# Tuning a nanobody against a DUF4352 domain-containing protein

The surface this nanobody covers is a patchwork of strands, short helices and loops on a DUF4352 domain-containing protein from Paenibacillaceae. It offers exposed aromatic rings and aliphatic side chains, mixed with glutamines and charged residues.

Target sequence: MPYSTTSIESVMLGHAGFQLTFANMELQKDPNAVIVKANITNSGNNEEAISSQYFILASGLKEAAPNVSYMSEPNKQGCLWTWKRLKPGETCTIILRYQLEPDASSYDFNYLYRQQAKLIKRFEFE

Starting nanobody: QVQLVESGGGLVQPGRSLRLSCAASGYDVELDLNAWYRQAPGKQRELVASIISRSIINYADSVKGRFTISRDNGKNTVYLQMNSLKPEDTAVYYCNVDVPRYWGQGTQVTVSS

The predicted pose of the binder on its target:
Amino acid sequence: MPYSTTSIESVMLGHAGFQLTFANMELQKDPNAVIVKANITNSGNNEEAISSQYFILASGLKEAAPNVSYMSEPNKQGCLWTWKRLKPGETCTIILRYQLEPDASSYDFNYLYRQQAKLIKRFEFE
Amino acid sequence: QVQLVESGGGLVQPGRSLRLSCAASGYDVELDLNAWYRQAPGKQRELVASIISRSIINYADSVKGRFTISRDNGKNTVYLQMNSLKPEDTAVYYCNVDVPRYWGQGTQVTVSS
Repeated sequence: MPYSTTSIESVMLGHAGFQLTFANMELQKDPNAVIVKANITNSGNNEEAISSQYFILASGLKEAAPNVSYMSEPNKQGCLWTWKRLKPGETCTIILRYQLEPDASSYDFNYLYRQQAKLIKRFEFE
Repeated sequence: QVQLVESGGGLVQPGRSLRLSCAASGYDVELDLNAWYRQAPGKQRELVASIISRSIINYADSVKGRFTISRDNGKNTVYLQMNSLKPEDTAVYYCNVDVPRYWGQGTQVTVSS
């Protein structure tokens, strides 16, 4: 069952002045995986690098980083199939596939950098 | 100031194993994302394995079940254990910490019969 919501969040990416804004966030459940999609914008003042591997999805006690082989396929690729430098104001679409069971009632979409986790969005299902 | 030195590459026959090491100085490998990338001639550099925080580890599908990333925080070293090597694993392997900042110079792995 797909889940979609729009919210704007800011995440400090290990450097003062680098922030991401997230819009059109949605979580899609596939038979053996979970996919998070969003539009991200560098809303800070500096060009910064962003790795897809910092975006951690959690469900209960399980956590996962995005599957990089899935993201590298042409019709499943978002802007961060591994990593990308974003200029200030630049927006791109992320498509992140996680090897997690699609049967959970909630998933926490986090940014994890330098051992600090910041919740971007909790996706809840009935 | 930060230096990453890879070692352990070489020429091996298909089906054999290699263990790559990435010794870091000027940076604590425990703090952040540690990754192994590889680049074959004429191809883009691809992520092979990554480890972030204690229990979050990811592999490319092409190496899953054959390769194991690990780190020894006491030795400030990241490893890639490469089992059941195939000719398609032939590449220069790069150690990375905190993309895009810190990269090693790479170590060649060649798998050929």

All structures and outcomes here come from computed predictions, and none is measured. Numbering runs sequentially along each chain, without an antibody scheme.

At the start, binder Asp32 and Leu33 in CDR1 and Ile52 in CDR2 gather around target Tyr54. In CDR3, binder Val99 and Pro100 rest against target Trp83. Every mutation is made in the binder, on the current lead, meaning the best design so far.

## Design 1: Ile56Met

Carrying Ile56Met, the binder forms a weaker predicted interaction than the starting design does. The original CDR2 isoleucine lies against target Ile56, Glu63, Ala64 and Ala65. Methionine loses Ala65, while binder Ile52 comes off target Tyr54 and binder Asp32 off target Tyr113. A flexible, unbranched chain may fit this patch less snugly.

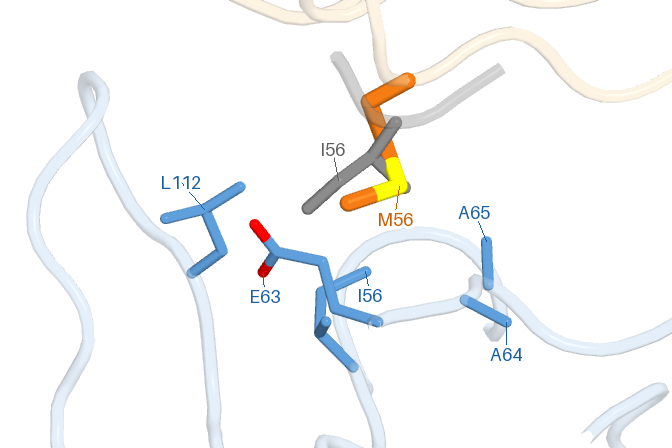
Ile56Met, with the old side chain gray, the new one orange, and target Ile56, Glu63, Ala64, Ala65 and Leu112 blue. Dashes in these pictures mark polar contacts in a single prediction; the discussion ignores those that don't recur across predictions.

## Design 2: Ile56Tyr and Arg101Trp

After Ile56Tyr and Arg101Trp, the binder is expected to show a large loss in affinity relative to the start. The pair replaces the CDR2 packing residue and a CDR3 arginine close to the like-charged target Arg114. The variant cannot be placed reliably on the target, so there are no new contacts to explain the loss.

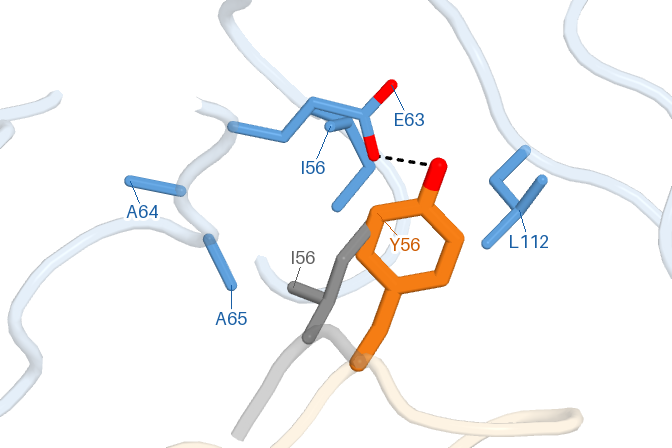
Ile56Tyr beside target Ile56, Glu63, Ala64 and Ala65.

## Design 3: Asn58Ser

The Asn58Ser variant, modelled in complex with the target, is seemingly a stronger binder and becomes the current lead. In CDR2, asparagine hydrogen-bonds to target Gln53 and the Pro66 backbone, and touches Ala65. Serine keeps only the backbone bond. Fewer contacts do not explain a gain, though a shorter side chain might make that bond with less strain.

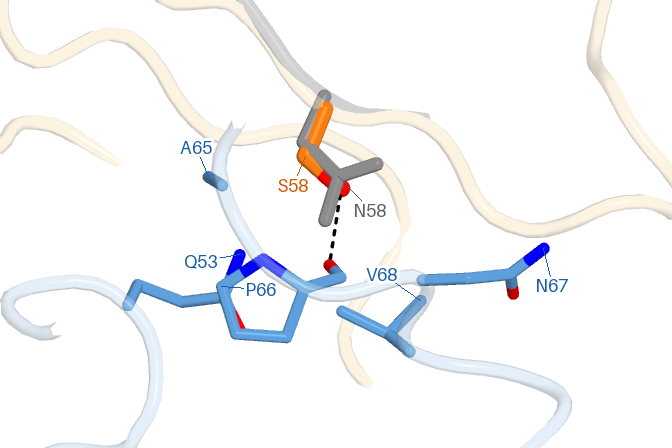
Asn58Ser among target Gln53, Ala65, Pro66, Asn67 and Val68.

## Design 4: Leu33Tyr

With Leu33Tyr, the predicted interaction is far weaker than that of the current lead. Both side chains sit against target Gln53 and Tyr54, so the contacts leave the drop unexplained. Possibly the space suits leucine better than a rigid ring with a polar tip.

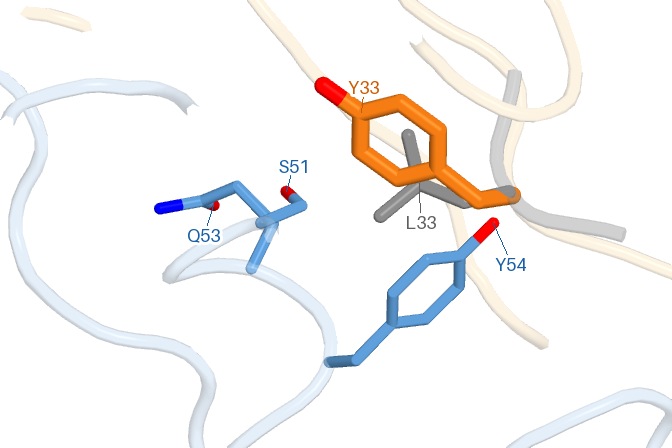
Leu33Tyr next to target Ser51, Gln53 and Tyr54.

## Design 5: Ile52Leu and Val99Ser

After Ile52Leu and Val99Ser, expected affinity is about level with the current lead, which stays in place. Leu52 retains the isoleucine's contacts with target Tyr54 and Leu112 and adds target Ile56. Binder position 99 trades packing against target Trp83 for a hydrogen bond from its backbone to Tyr54. These gains and losses may cancel.

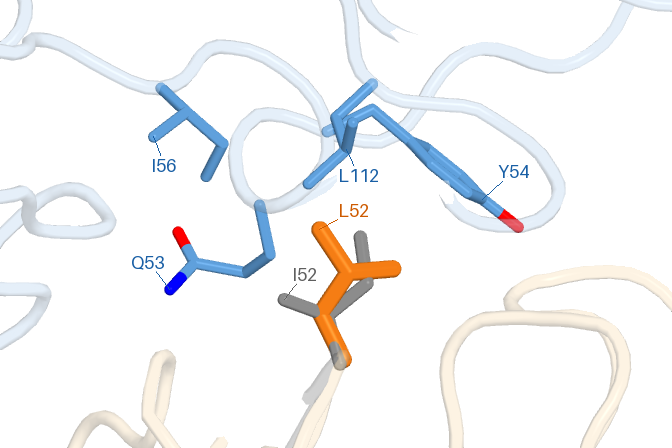
Ile52Leu with target Gln53, Tyr54, Ile56 and Leu112.

## Design 6: Ser53Arg and Arg101Asp

The Ser53Arg and Arg101Asp variant is modelled as a weaker binder than the current lead. Binder Ser53 has no stable partner, and Arg101 only grazes target Gly14 and His15. The new Arg53 reaches target Leu112, and Asp101 forms a salt bridge with target Arg85. Both look helpful, so the contacts do not account for the loss.

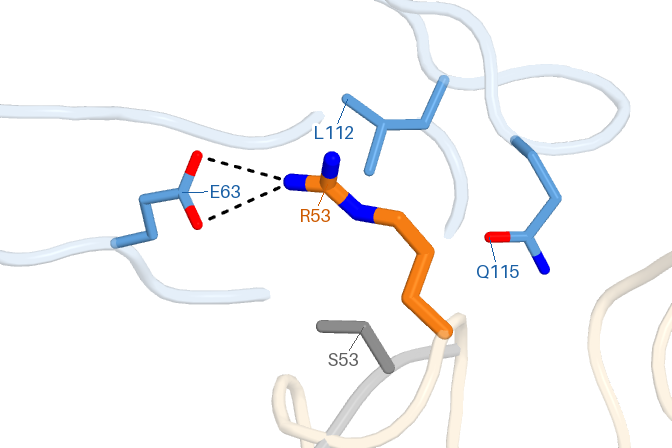
Ser53Arg near target Glu63, Leu112 and Gln115.

## Design 7: Leu33Gln

Carrying Leu33Gln, the binder is predicted to hold the target more weakly than the current lead. Glutamine stays on target Tyr54 and bonds to the Leu112 backbone, but gives up leucine's contact with Gln53. Hydrogen bonds from binder Asp32 to target Tyr54 and binder Ser58 to target Pro66 also vanish. The new polar contact probably cannot repay that disruption.

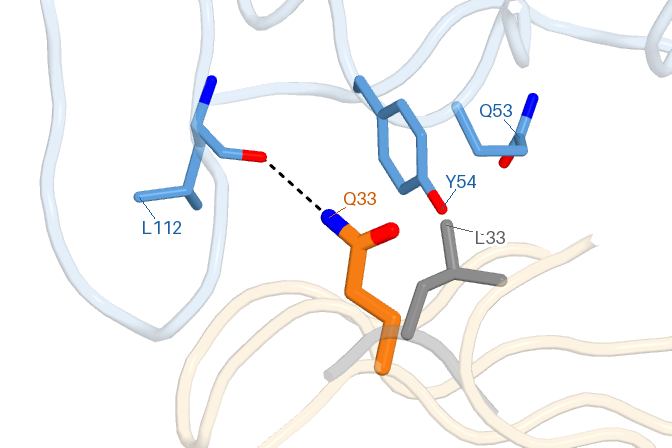
Leu33Gln beside target Gln53, Tyr54 and Leu112.

## Design 8: Ile52Leu and Arg101Asp

After Ile52Leu and Arg101Asp, computed affinity falls below that of the current lead. Leu52 again adds target Ile56 to its neighbours, and position 101 exchanges a glancing contact for the salt bridge to target Arg85. Neither mutation is isolated, and the added contacts give no reason for the decline.

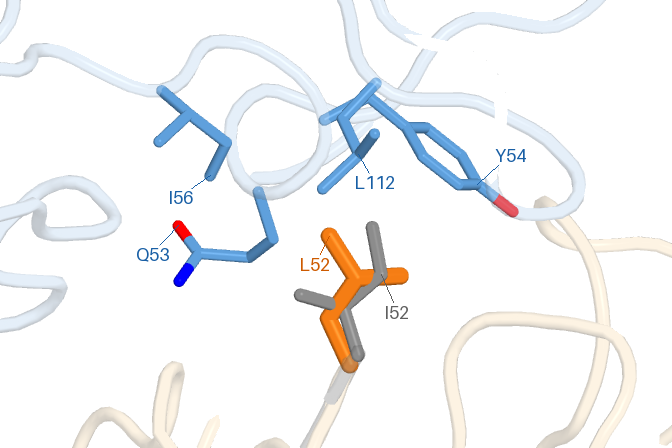
Ile52Leu against target Tyr54, Ile56 and Leu112.

## Design 9: Tyr27Trp and Leu33Phe

Modelled with the target, the Tyr27Trp and Leu33Phe variant appears to bind less well than the current lead. In CDR1, Trp27 lacks tyrosine's hydroxyl and merely leans on target Arg114 where there was a hydrogen bond. Phe33 keeps leucine's partners, target Gln53 and Tyr54. Binder Glu30 and Asp32 lose their bonds to target Gln115 and Tyr54, respectively, suggesting that the extra bulk shifts the loop.

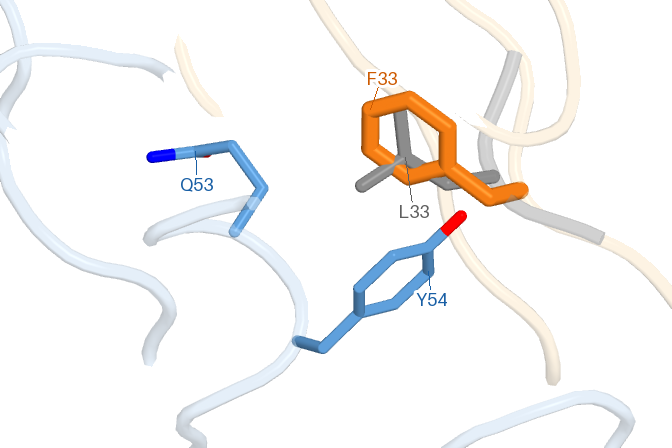
Leu33Phe with target Gln53 and Tyr54.

## Design 10: Ile56Met

Carrying Ile56Met, now alongside Ser58, the binder forms a far weaker predicted interaction than the current lead. Methionine keeps target Ile56 and Glu63 but touches Ala64 in place of Ala65. So small a shift hardly explains the size of the loss, although its direction agrees with design 1.

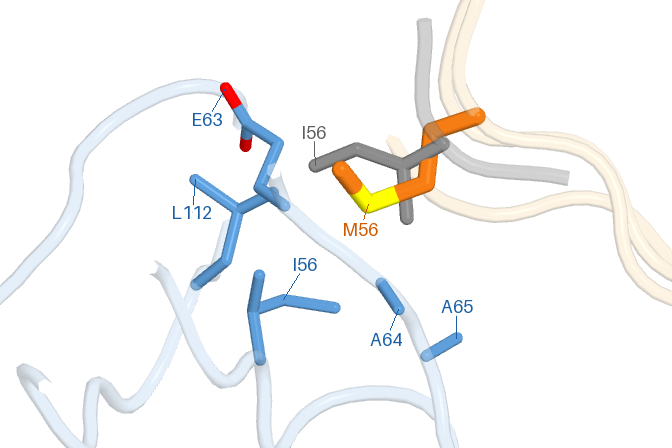
Ile56Met over target Ile56, Glu63, Ala64 and Ala65.

## Design 11: Ser58Phe and Asp98Phe

After Ser58Phe and Asp98Phe, a large loss in affinity is expected relative to the current lead. Phe58 meets target Asn67 and Val68 but cannot make serine's bond to the Pro66 backbone. In CDR3, Asp98 has no lasting contact in the lead, whereas Phe98 spreads across target Ala49, Ile50, Ser51, Tyr54 and Trp83. It may displace its neighbours, since binder Val99 leaves target Trp83 and binder Pro100 leaves target Ala49.

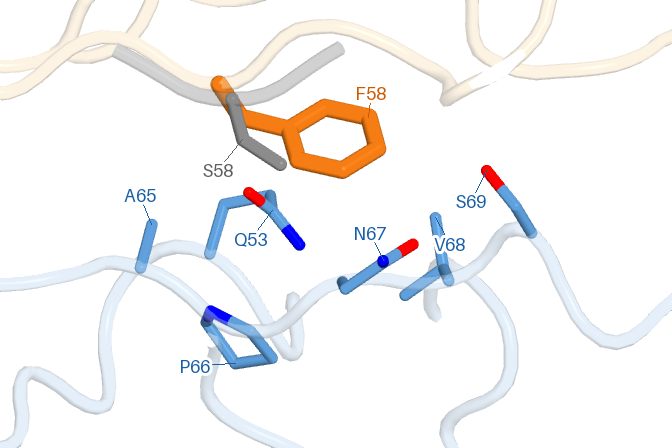
Ser58Phe near target Gln53, Pro66, Asn67 and Val68.

## Design 12: Pro100Tyr

The Pro100Tyr variant is, as modelled, a weaker binder than the current lead. Tyrosine preserves proline's contacts with target Ala49, Trp83 and Arg85, and even hydrogen-bonds to Arg85. The cost may instead lie in the backbone, where proline's ring could hold CDR3 in shape.

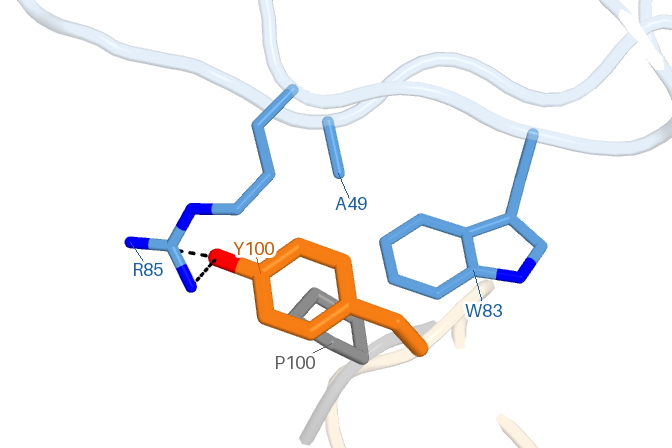
Pro100Tyr beside target Ala49, Trp83 and Arg85.

## Design 13: Asp32Gly and Val99Ser

Carrying Asp32Gly and Val99Ser, the binder forms a stronger predicted interaction than the current lead, and both mutations join Asn58Ser. Gly32 gives up aspartate's packing and hydrogen bond with target Tyr54. Ser99 drops valine's contact with target Trp83 and bonds to Tyr54 through its backbone, while binder Leu31 gains a main-chain bond to the backbone of target Arg114. Glycine may let CDR1 settle differently, but it is not tested alone, so the credit belongs to the pair.

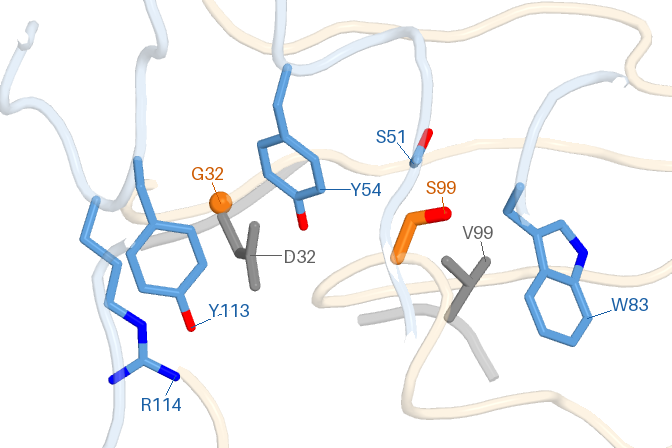
Val99Ser and Asp32Gly with target Ser51, Tyr54, Trp83, Tyr113 and Arg114.

## Design 14: Ile56Leu and Ser58Thr

After Ile56Leu and Ser58Thr, predicted affinity roughly matches the current lead, and neither is kept. Leu56 holds the isoleucine's patch except for target Ala65. Thr58 swaps the bond to target Pro66 for one to Gln53 and touches Val68, while binder Leu47 and Ser50 release target Gln53. These conservative changes seem simply to redistribute contacts.

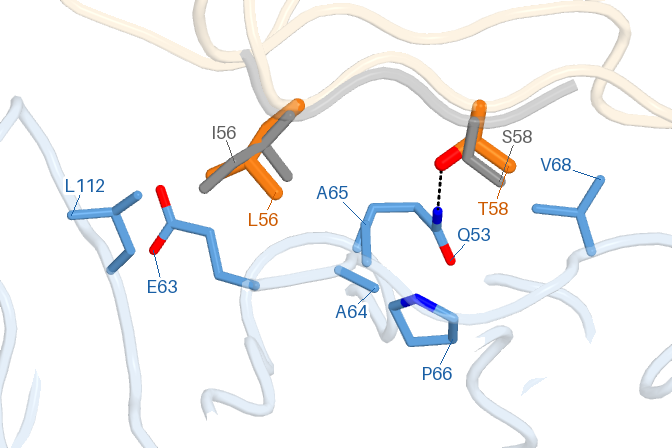
Ile56Leu and Ser58Thr with target Gln53, Glu63, Ala65, Pro66 and Val68.

## Design 15: Ser99Gly and Pro100Ser

The Ser99Gly and Pro100Ser variant, modelled in the complex, looks far weaker than the current lead. Gly99 keeps the backbone bond to target Tyr54, but Ser100 retains only target Trp83, losing proline's contact with Ala49. Adding a glycine while removing the adjacent proline probably leaves CDR3 too flexible.

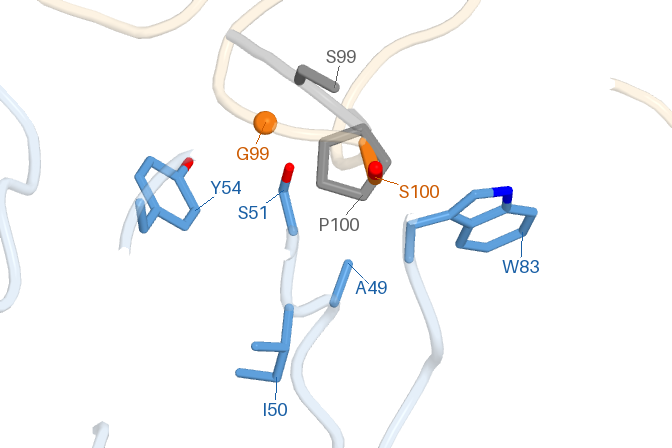
Pro100Ser and Ser99Gly near target Ala49, Ser51, Tyr54 and Trp83.

## Design 16: Glu30Phe and Ser99Ile

With Glu30Phe and Ser99Ile, the computed interaction is much weaker than that of the current lead. In CDR1, Phe30 keeps the backbone bond to target Gln115 and adds packing there. Ile99 loses serine's backbone bond to target Tyr54 and presses against Ala49, Ile50, Ser51 and Tyr54. Binder Pro100 comes off both target Ala49 and Trp83, which may outweigh new hydrogen bonds elsewhere.

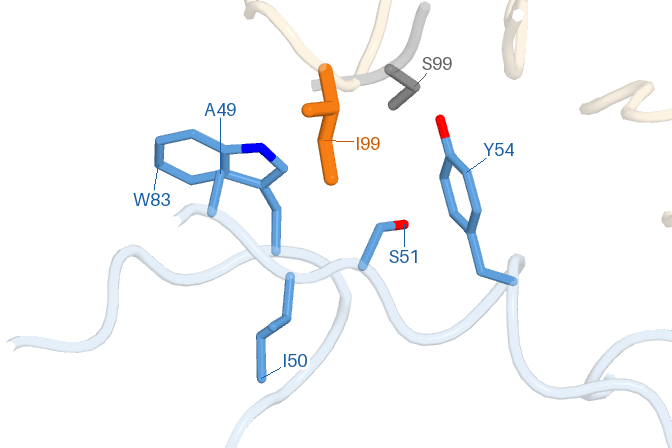
Ser99Ile among target Ala49, Ile50, Ser51, Tyr54 and Trp83.

## Design 17: Pro100Val

After Pro100Val, expected affinity drops far below that of the current lead. Proline rests on target Ala49 and Trp83, but the valine variant yields no trustworthy complex to compare. Valine is also small and nonpolar, which suggests, as do the tyrosine and serine variants, that proline's backbone constraint matters.

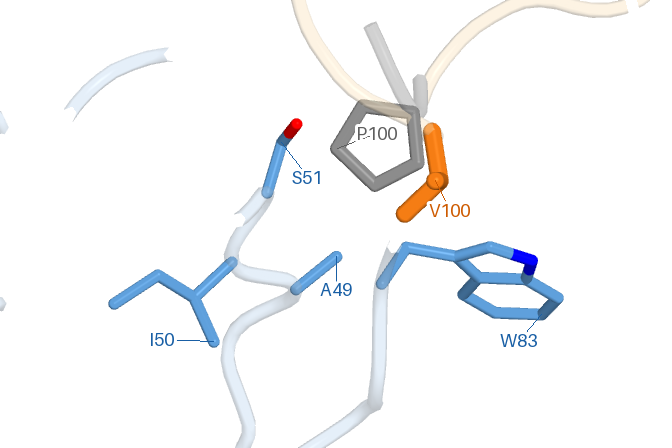
Pro100Val with target Ala49, Ile50, Ser51 and Trp83.

## Design 18: Asp28Thr

The Asp28Thr variant, as modelled, binds about as well as the current lead and is not adopted. Neither side chain at this CDR1 position engages the target consistently. Binder Leu31 loses its backbone bond to target Arg114 at no apparent cost.

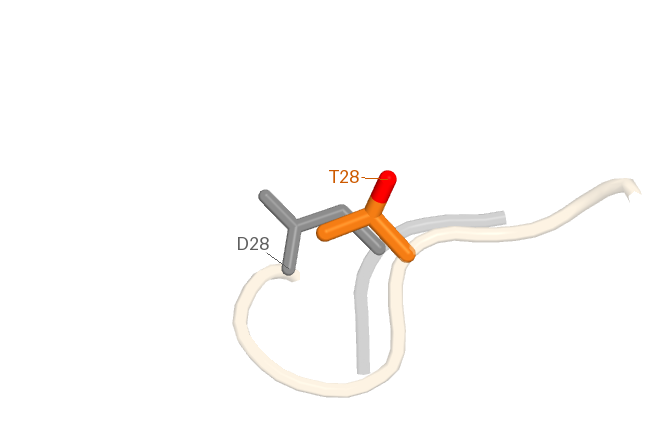
Asp28Thr, with no target residue near enough to draw.

## Design 19: Leu31Ile and Arg101Asp

Carrying Leu31Ile and Arg101Asp, the binder forms a stronger predicted interaction than the current lead and replaces it. Position 31 exchanges its backbone bond to target Arg114 for packing against Arg114 and Gln115. Position 101 trades a hydrogen bond to target His15 for the salt bridge with Arg85.

Further off, binder Leu33 reaches target Trp83 and binder Arg54 pairs with target Glu63, while binder Glu30 and Ser99 lose their backbone bonds to the target. Asp101 makes the same bridge in designs 6 and 8, so the gain probably depends on the surrounding sequence and this wider rearrangement.

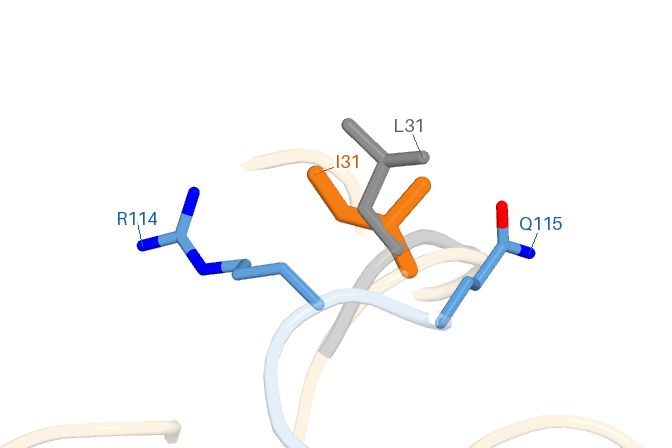
Leu31Ile beside target Arg114 and Gln115.

## What this target wants from a binder

Design 19 is the best overall, combining Leu31Ile, Asp32Gly, Asn58Ser, Val99Ser and Arg101Asp. It is predicted to bind far better than the start, with a confidently modelled interface.

Final nanobody: QVQLVESGGGLVQPGRSLRLSCAASGYDVEIGLNAWYRQAPGKQRELVASIISRSIISYADSVKGRFTISRDNGKNTVYLQMNSLKPEDTAVYYCNVDSPDYWGQGTQVTVSS

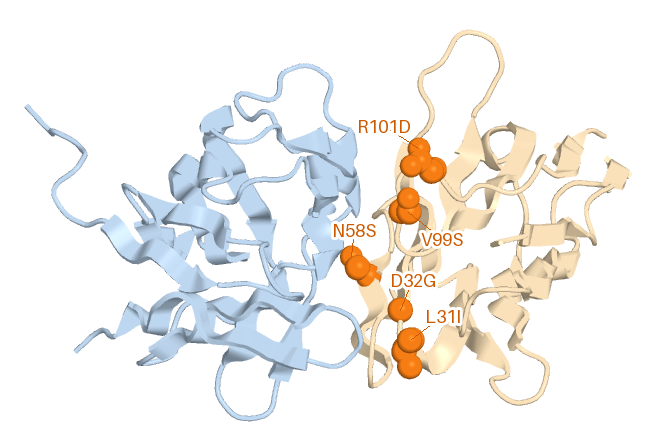
The final complex, with the target pale blue, the binder pale orange and the side chains that differ from the start as orange spheres.

The predictions favor medium-sized, branched aliphatic side chains for packing: binder Leu33 and Ile52 around target Tyr54, and binder Ile56 over target Ile56 and Glu63 to Ala65. They also favor proline at binder position 100 against target Ala49 and Trp83, and a small hydroxyl residue at 58 near target Pro66.

Other preferences come as pairs. Small binder residues at 32 and 99 are favored together. On that background, so are Ile31 against target Arg114 and Gln115 and an aspartate at 101 facing target Arg85.

The predictions argue against aromatics or glutamine at binder position 33, methionine at 56 and replacing Pro100. Bulky residues at 58, 98 and 99 also fare badly, though only in double mutations. Extra contacts alone are a poor guide on this surface, where compact side chains and a preserved loop shape appear to matter more.